# Fitting a nanobody to the strands of a flavin reductase

A protein surface built from strands poses a mixed chemical problem. Its exposed backbone groups and charged side chains give up water when a binder arrives, so they need new polar partners, while the hydrophobic side chains beside them need a close nonpolar fit. Here the surface belongs to a flavin reductase from Actinomycetes, and the binder is a 112-residue nanobody. All structures and effects on binding are computed, not measured.

Target sequence: MSAGERDLAGVRADTFRSALRRHASGVVIVTGGAPDAPVGFTATSFTSVSLEPPLVSFCVRTGSASWAGLRRHRHFGINILAAGQEDLAHRFAQRGAARFATPTEWHRGDLGLPFLAGDIARLTCRRRQVRRLGDHLHVVGLVVGTELGGDDSPLVRHMGRFHGLAAQPHSAAGVD

Starting nanobody: EVQLVESGGGLVQAGGSLRLSCVASGIILGLSINAWYRQPPGNERDWVATILEDELFYADSVKGRFTVSRDNAKNTLYLQMNSLEPEDTATYYCWDNRNKIWGQGTLVTVSS

In silico complex, binder last:
Amino acid sequence: MSAGERDLAGVRADTFRSALRRHASGVVIVTGGAPDAPVGFTATSFTSVSLEPPLVSFCVRTGSASWAGLRRHRHFGINILAAGQEDLAHRFAQRGAARFATPTEWHRGDLGLPFLAGDIARLTCRRRQVRRLGDHLHVVGLVVGTELGGDDSPLVRHMGRFHGLAAQPHSAAGVD
Amino acid sequence: EVQLVESGGGLVQAGGSLRLSCVASGIILGLSINAWYRQPPGNERDWVATILEDELFYADSVKGRFTVSRDNAKNTLYLQMNSLEPEDTATYYCWDNRNKIWGQGTLVTVSS
């Protein structure tokens, strides 16, 4: 038996959630699956990981049915949502929804992946790595294709609600 | 100079075959997505086929009839088109996603 040390538990879940709601997140929908059985789900954990190689990531709950539909395939799509696509984000977050049925507008992309209409950017990804981190899986993808959509402002999640960008931008030159 | 040049288009009767070629200069094919697209007269550009490494992907409308391939030594992308139908009439374009470069296109006309 190890003596004298205790594992840190960290903050309580409610405290953690309260703090994280203050962090604004872009909204994406992850898409993929078999050609005759497309799947997709809303994610707010999407981020850029690396420039060279071009890596992105997202997290998904362990035991997710949506992940079960993706995990058997080497490739997945990322749909970066525009402001005004709140209903689409909700539809792809609802359990049991017929996500790819009317009125959802979608098409097949480069690898035959399902992509949603009206987004501001699309990424075609090859799954690179999957790791369990607590109660989630961390999924890393290599970006093998990109397509830009419209110039609309992004859909943002903040304080449990969806937003677009409100004010005129300030220059970010020199911040990189 | 960086370019993609398609060739092999032409007039063919329904049921016939054509092989399209796309020769790349100034870039290397096969480092990411390479694909064929087509633009039917008066319509938008549609995805046809993709090669990524050794994996091949096809639009439903061409599965079983078209075959995409790449010859790395010749830096050339191919599209073998069999059992051609009048609905296959289009300008065919080569695409390199890594460098965001389109070819100039080659016209395929399928007569009934």

Numbering is sequential along each chain and follows no antibody scheme.

In the starting model, the nanobody's Ile33, Trp47, Leu52 and Phe57 cover a patch around target Leu111 and Val144. Its Tyr37 and Asn97 hydrogen-bond to target Asp110, while its Ser32, Asn97 and Lys100 engage the target strand running from Val144 to Thr146. Binder Glu53 and Glu55 supply salt bridges to the target's arginines.

Each variant makes one replacement in the parent sequence, meaning the best design up to that point.

## Thr50Ile

Replacing Thr50 with isoleucine in the binder's CDR2 loop is computed to be strongly unfavorable. The threonine only grazes target Asp110 and Leu111, yet the variant has no reliable docking arrangement. Isoleucine puts an ethyl group where the hydroxyl was, so either added bulk or lost polarity could be responsible. Thr50 stays.

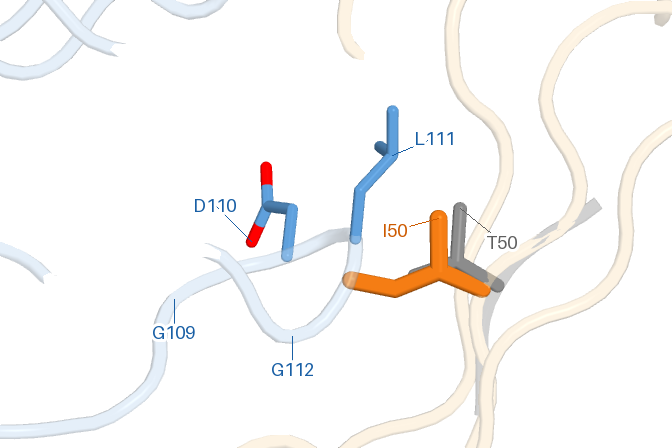
Thr50Ile laid onto the parent's pose, with the old side chain in gray, the new one in orange and target Gly109, Asp110, Leu111 and Gly112 in blue. Throughout, dashed lines are the polar contacts of just the one model drawn; some don't hold up in repeat predictions, and the text doesn't count them.

## Leu29Phe

In CDR1, Leu29Phe is computed to be favorable, and it joins the parent sequence. Neither side chain makes lasting contact with the target, although binder Trp47 gains packing against target Arg108. The aromatic ring may influence how the loop sits, but the contacts offer no direct explanation.

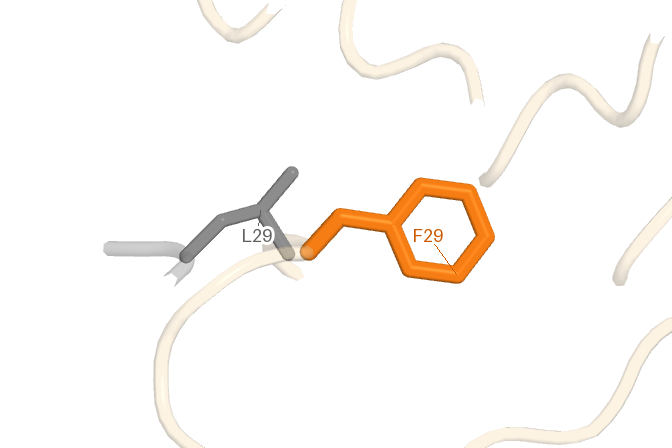
Leu29Phe in the binder, with no target residue near enough to be drawn.

## Phe57Tyr

The CDR2 replacement Phe57Tyr is computed to be probably unfavorable, so phenylalanine remains. Both rings rest against target Leu111, but in the variant, binder Leu52 loses its contact with target Val144. Accommodating the extra hydroxyl may shift the neighboring hydrophobic packing.

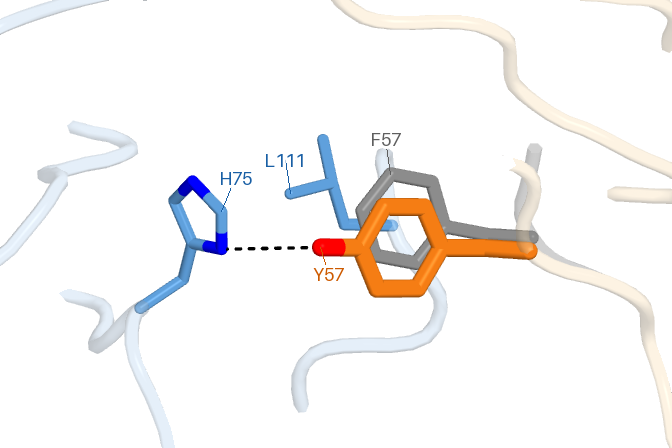
Phe57Tyr beside target His75 and Leu111.

## Ile33Leu

Exchanging Ile33 in CDR1 for its isomer leucine is computed to be roughly neutral, and the parent sequence is unchanged. Leucine still meets target Asp110, Leu111 and Val144 but no longer reaches Thr124. Binder Ser32 also loses its hydrogen bond to the target's Val144 backbone, and binder Trp47 leaves target Arg108. These contacts appear dispensable, at least in this variant.

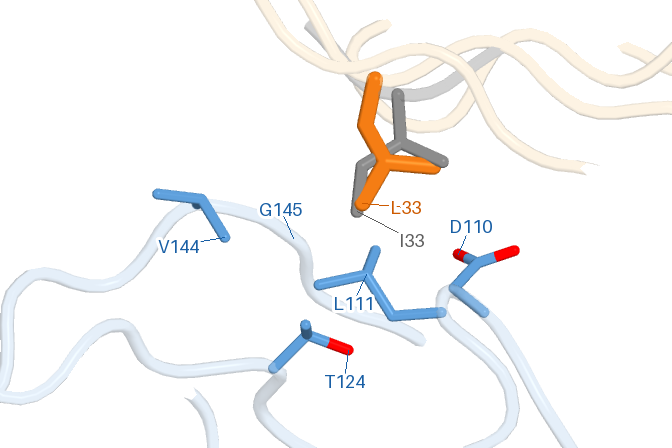
Ile33Leu among target Asp110, Leu111, Thr124, Val144 and Gly145.

## Lys100Ile

Lys100Ile, in CDR3, is computed to be highly unfavorable and is discarded. The lysine lies against target Thr146 and hydrogen-bonds to both its backbone and its side chain. With isoleucine, the binder cannot be placed with confidence. A shorter hydrocarbon side chain has no donor to offer the threonine, which plausibly accounts for the loss.

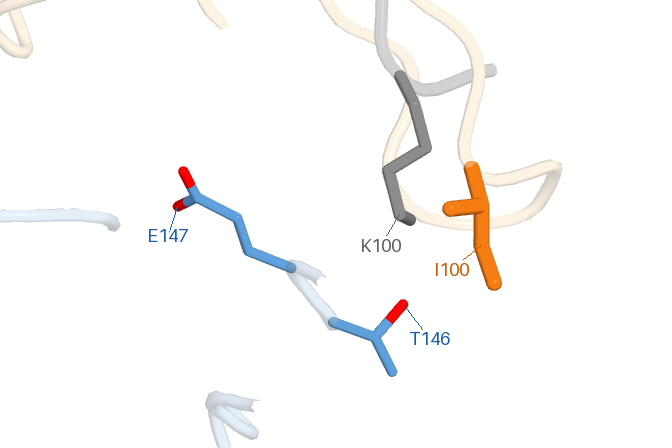
Lys100Ile next to target Thr146 and Glu147.

## Thr50Leu

Leucine in place of the binder's Thr50 is computed to be very unfavorable. In the current parent sequence, Thr50 packs against target Leu111 and hydrogen-bonds to its backbone, whereas the variant finds no dependable position on the target. Leucine branches differently from isoleucine but likewise lacks a hydroxyl, suggesting that branching is not the issue. Threonine is retained.

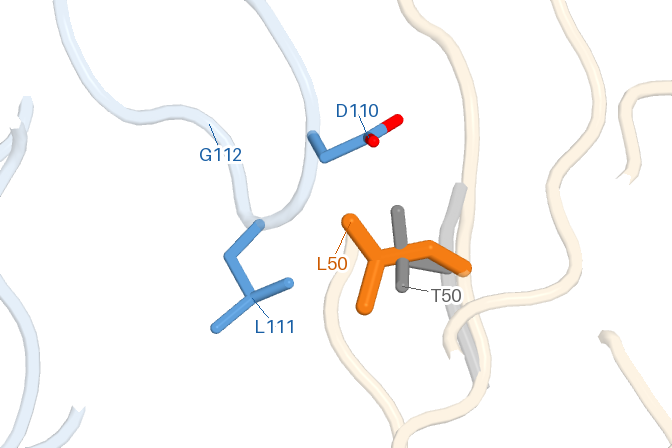
Thr50Leu overlaid on the parent's pose, near target Asp110, Leu111 and Gly112.

## Lys100Arg

Arginine at binder position 100 is computed to be favorable, and Lys100Arg is carried forward with Leu29Phe. It gives up lysine's packing and backbone hydrogen bond at target Thr146, keeps the bond to that residue's side chain, and reaches target Leu148. The likely advantage is that a longer side chain finds new packing while remaining a positively charged hydrogen-bond donor.

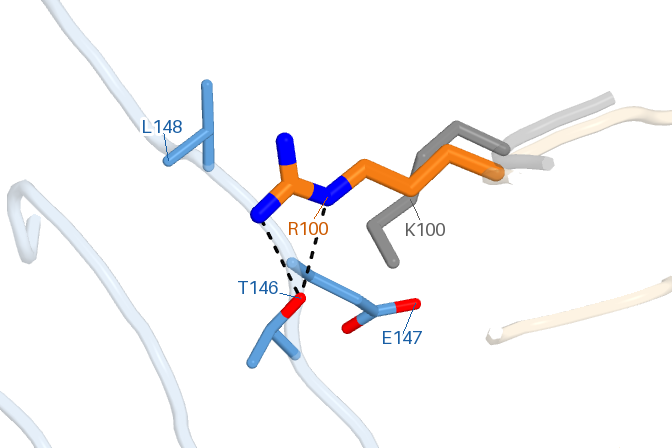
Lys100Arg alongside target Thr146, Glu147 and Leu148.

## Arg100Tyr

Changing that arginine to tyrosine is computed to be strongly unfavorable, so Arg100 stays. Tyrosine still touches target Leu148 and even hydrogen-bonds to its backbone, but the bond to target Thr146 disappears. So do the bonds from binder Thr50 to the target's Leu111 backbone and from binder Trp95 to target Asp110. Reaching Leu148 is apparently not enough, and the rigid ring may displace other parts of the interface.

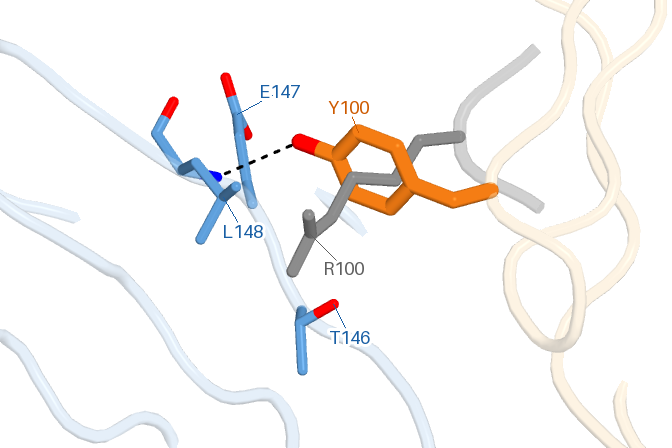
Arg100Tyr with target Thr146, Glu147 and Leu148.

## Thr50Ile with Phe29 and Arg100

Made in a parent sequence that now carries Phe29 and Arg100, Thr50Ile is again computed to be highly unfavorable and is dropped. Threonine's packing and backbone hydrogen bond at target Leu111 give way to an uncertain binding mode. The gains elsewhere do not seem to make this position more tolerant.

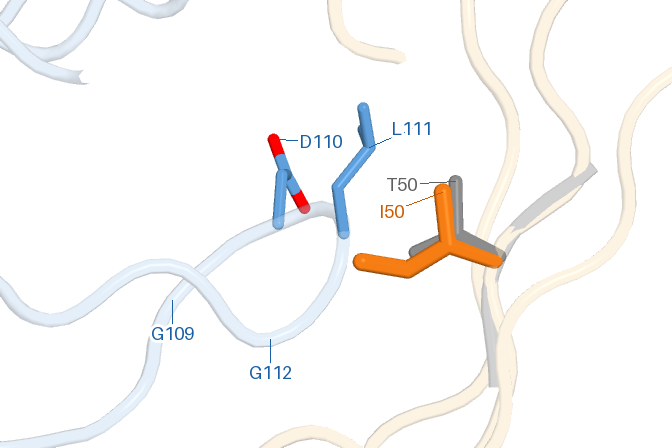
Thr50Ile superimposed on the parent's pose, beside target Gly109, Asp110, Leu111 and Gly112.

## Thr50Tyr

Tyrosine at binder position 50 is computed to be unfavorable by a wide margin, leaving threonine in place. No well-defined complex emerges. Tyrosine does have a hydroxyl, but it sits at the far end of a large ring, probably too distant to reproduce threonine's bond to the target's Leu111 backbone. Together with isoleucine and leucine, this suggests a need for a side chain that is both small and polar.

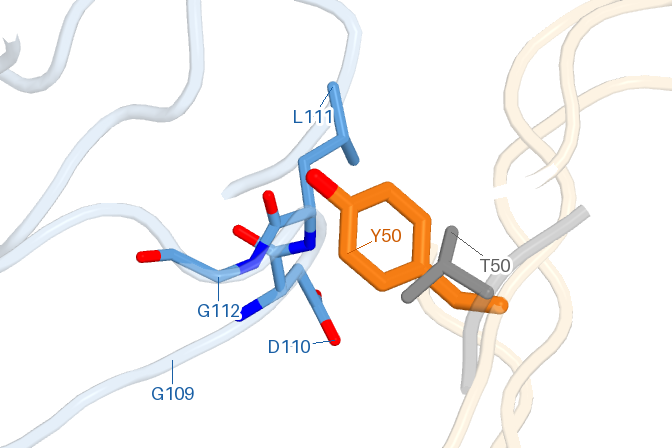
Thr50Tyr placed on the parent's pose, with target Gly109, Asp110, Leu111 and Gly112.

## Phe57Asn

The computed effect of Phe57Asn in CDR2 is strongly unfavorable, and the variant is set aside. Asparagine still contacts target Leu111, so the identity of the partner does not explain the result. A small polar amide presumably covers a leucine much less effectively than a phenyl ring does. Tyrosine, which keeps the ring while adding polarity, fits this reading with its less clear-cut loss.

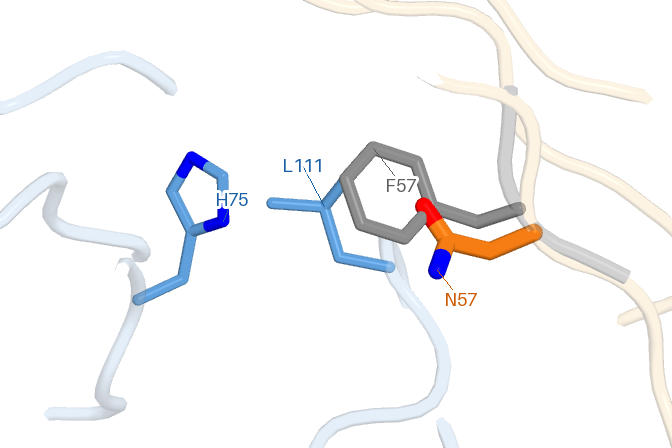
Phe57Asn near target His75 and Leu111.

## Leu56Thr

One residue earlier in CDR2, Leu56Thr is computed to be favorable and enters the parent sequence. Neither leucine nor threonine holds a persistent contact with the target. Next door, however, binder Phe57 gains packing against target His75, while binder Glu55 loses its salt bridge to target Arg126 and keeps the one to Arg74. Threonine suits extended backbone conformations and may adjust how its neighbors are presented.

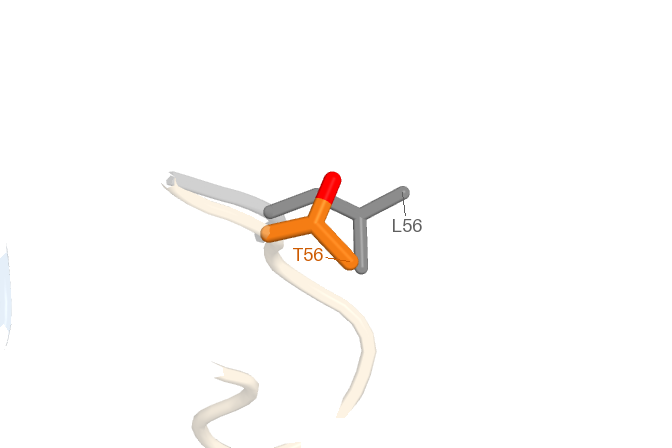
Leu56Thr in the binder, where no target residue lies close enough to appear.

## Ile33Val

Trimming the binder's Ile33 to valine is computed to be very unfavorable, and isoleucine is kept. Ile33 fits among target Asp110, Leu111, Thr124 and Val144, while the valine variant has no convincing placement. Because the equally sized leucine is tolerated in an earlier parent sequence, side-chain volume seems to matter more here than the branching pattern.

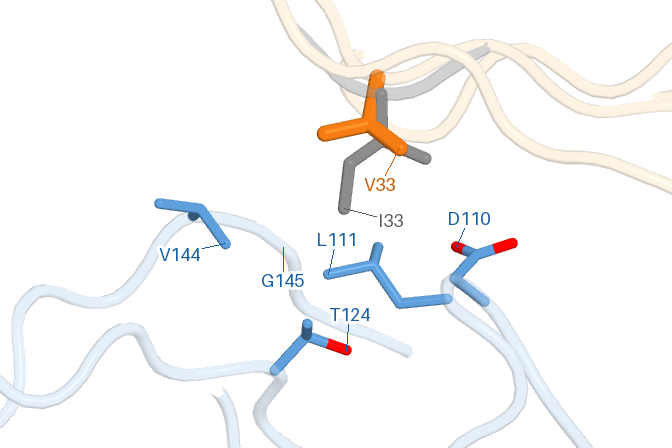
Ile33Val laid over the parent's pose, amid target Asp110, Leu111, Thr124, Val144 and Gly145.

## Asn97Trp

In CDR3, Asn97Trp is computed to be highly unfavorable and is not adopted. Asparagine links two stretches of the target, hydrogen-bonding to Asp110 and the Thr146 backbone while lying against Gly145. With tryptophan, the predicted docking becomes unreliable. An indole is probably too large for such a close approach, and it lacks the amide's pairing of donor and acceptor.

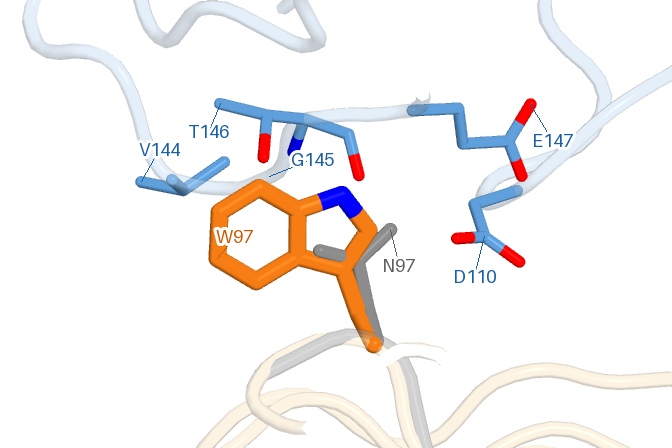
Asn97Trp mapped onto the parent's pose, by target Asp110, Val144, Gly145, Thr146 and Glu147.

## Leu52Arg

Putting arginine in place of Leu52 in CDR2 is computed to be strongly unfavorable, so the parent sequence stands. Leucine packs against target Val144, whereas the variant settles into no clear orientation. Arginine would bring a positive charge to a hydrophobic contact near target Arg74 and Arg126, so repulsion may compound a poor fit.

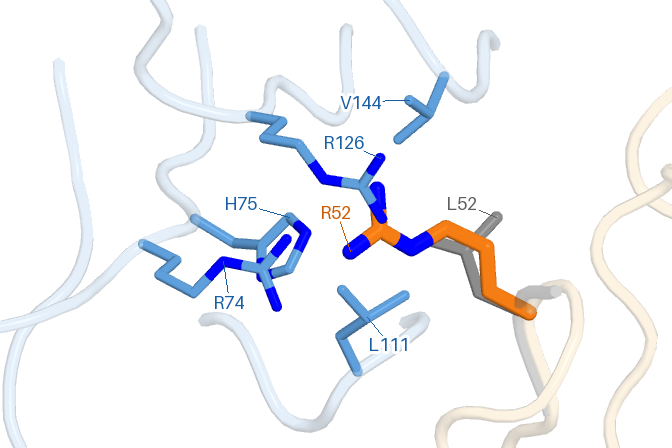
Leu52Arg overlaid on the parent's pose, with target Arg74, His75, Leu111, Arg126 and Val144.

## Leu52Ile

The binder replacement Leu52Ile is also computed to be very unfavorable, and leucine stays. Although isoleucine matches leucine in size and hydrophobic character, the parent's contact with target Val144 gives way to a poorly defined complex. Charge cannot explain this one. Branching closer to the backbone may crowd the loop or point the side chain away from its partner.

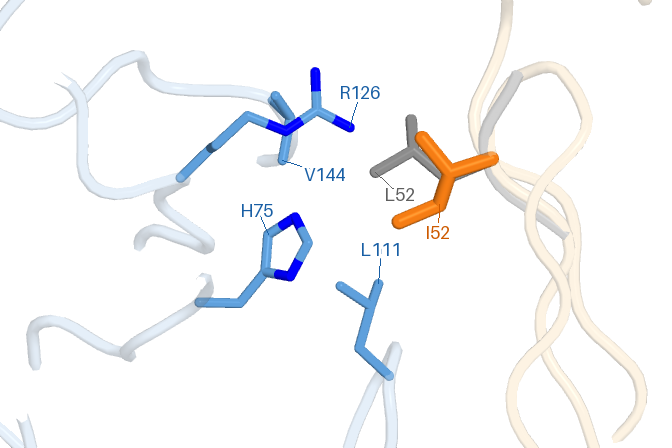
Leu52Ile set on the parent's pose, near target His75, Leu111, Arg126 and Val144.

## Leu52Trp

With tryptophan at binder position 52, the computed result is again strongly unfavorable, and Leu52 is retained. No trustworthy arrangement replaces the one in which leucine meets target Val144, perhaps because the indole overfills the space. Since charged, isomeric and aromatic replacements all fare poorly, leucine's particular shape is the likeliest requirement.

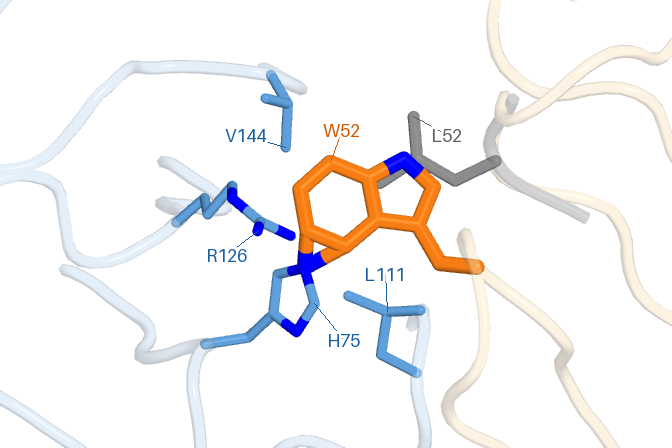
Leu52Trp beside target His75, Leu111, Arg126 and Val144.

## What this target wants from a binder

The best design overall combines Leu29Phe, Leu56Thr and Lys100Arg. Its predicted binding is far more favorable than that of the starting nanobody, and its interface is modelled with confidence.

Final nanobody: EVQLVESGGGLVQAGGSLRLSCVASGIIFGLSINAWYRQPPGNERDWVATILEDETFYADSVKGRFTVSRDNAKNTLYLQMNSLEPEDTATYYCWDNRNRIWGQGTLVTVSS

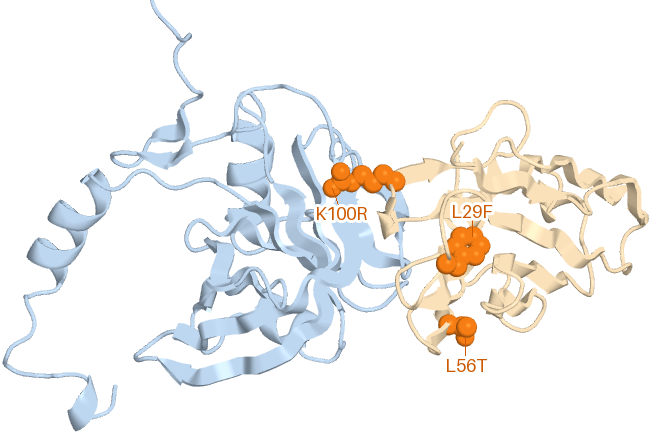
The whole final complex, with the target in pale blue, the binder in pale orange and the side chains from Leu29Phe, Leu56Thr and Lys100Arg as orange spheres.

The predictions favor a closely fitted hydrophobic cover over target Leu111 and Val144. On the binder, that means isoleucine or the equally sized leucine at 33, leucine at 52 and phenylalanine at 57. Around this cover they favor compact polar residues: binder Thr50 for the target's Leu111 backbone, and binder Asn97 for target Asp110 and Thr146. Binder position 100 does best with a long, positively charged donor that reaches target Thr146, with arginine ahead of lysine.

The final model also has binder Tyr37 and Trp95 bonding to target Asp110, binder Trp47 lying along the same strand, and binder Glu53 and Glu55 pairing with target Arg126 and Arg74, respectively. No variant tests these positions directly.

The changes to avoid, by these predictions, are added bulk at binder positions 50 and 97, a smaller side chain at 33, a different shape at 52, more polarity at 57, and isoleucine or tyrosine at 100. The computed gains come instead from a conservative replacement at 100 and from positions 29 and 56, which appear to help without steadily touching the target.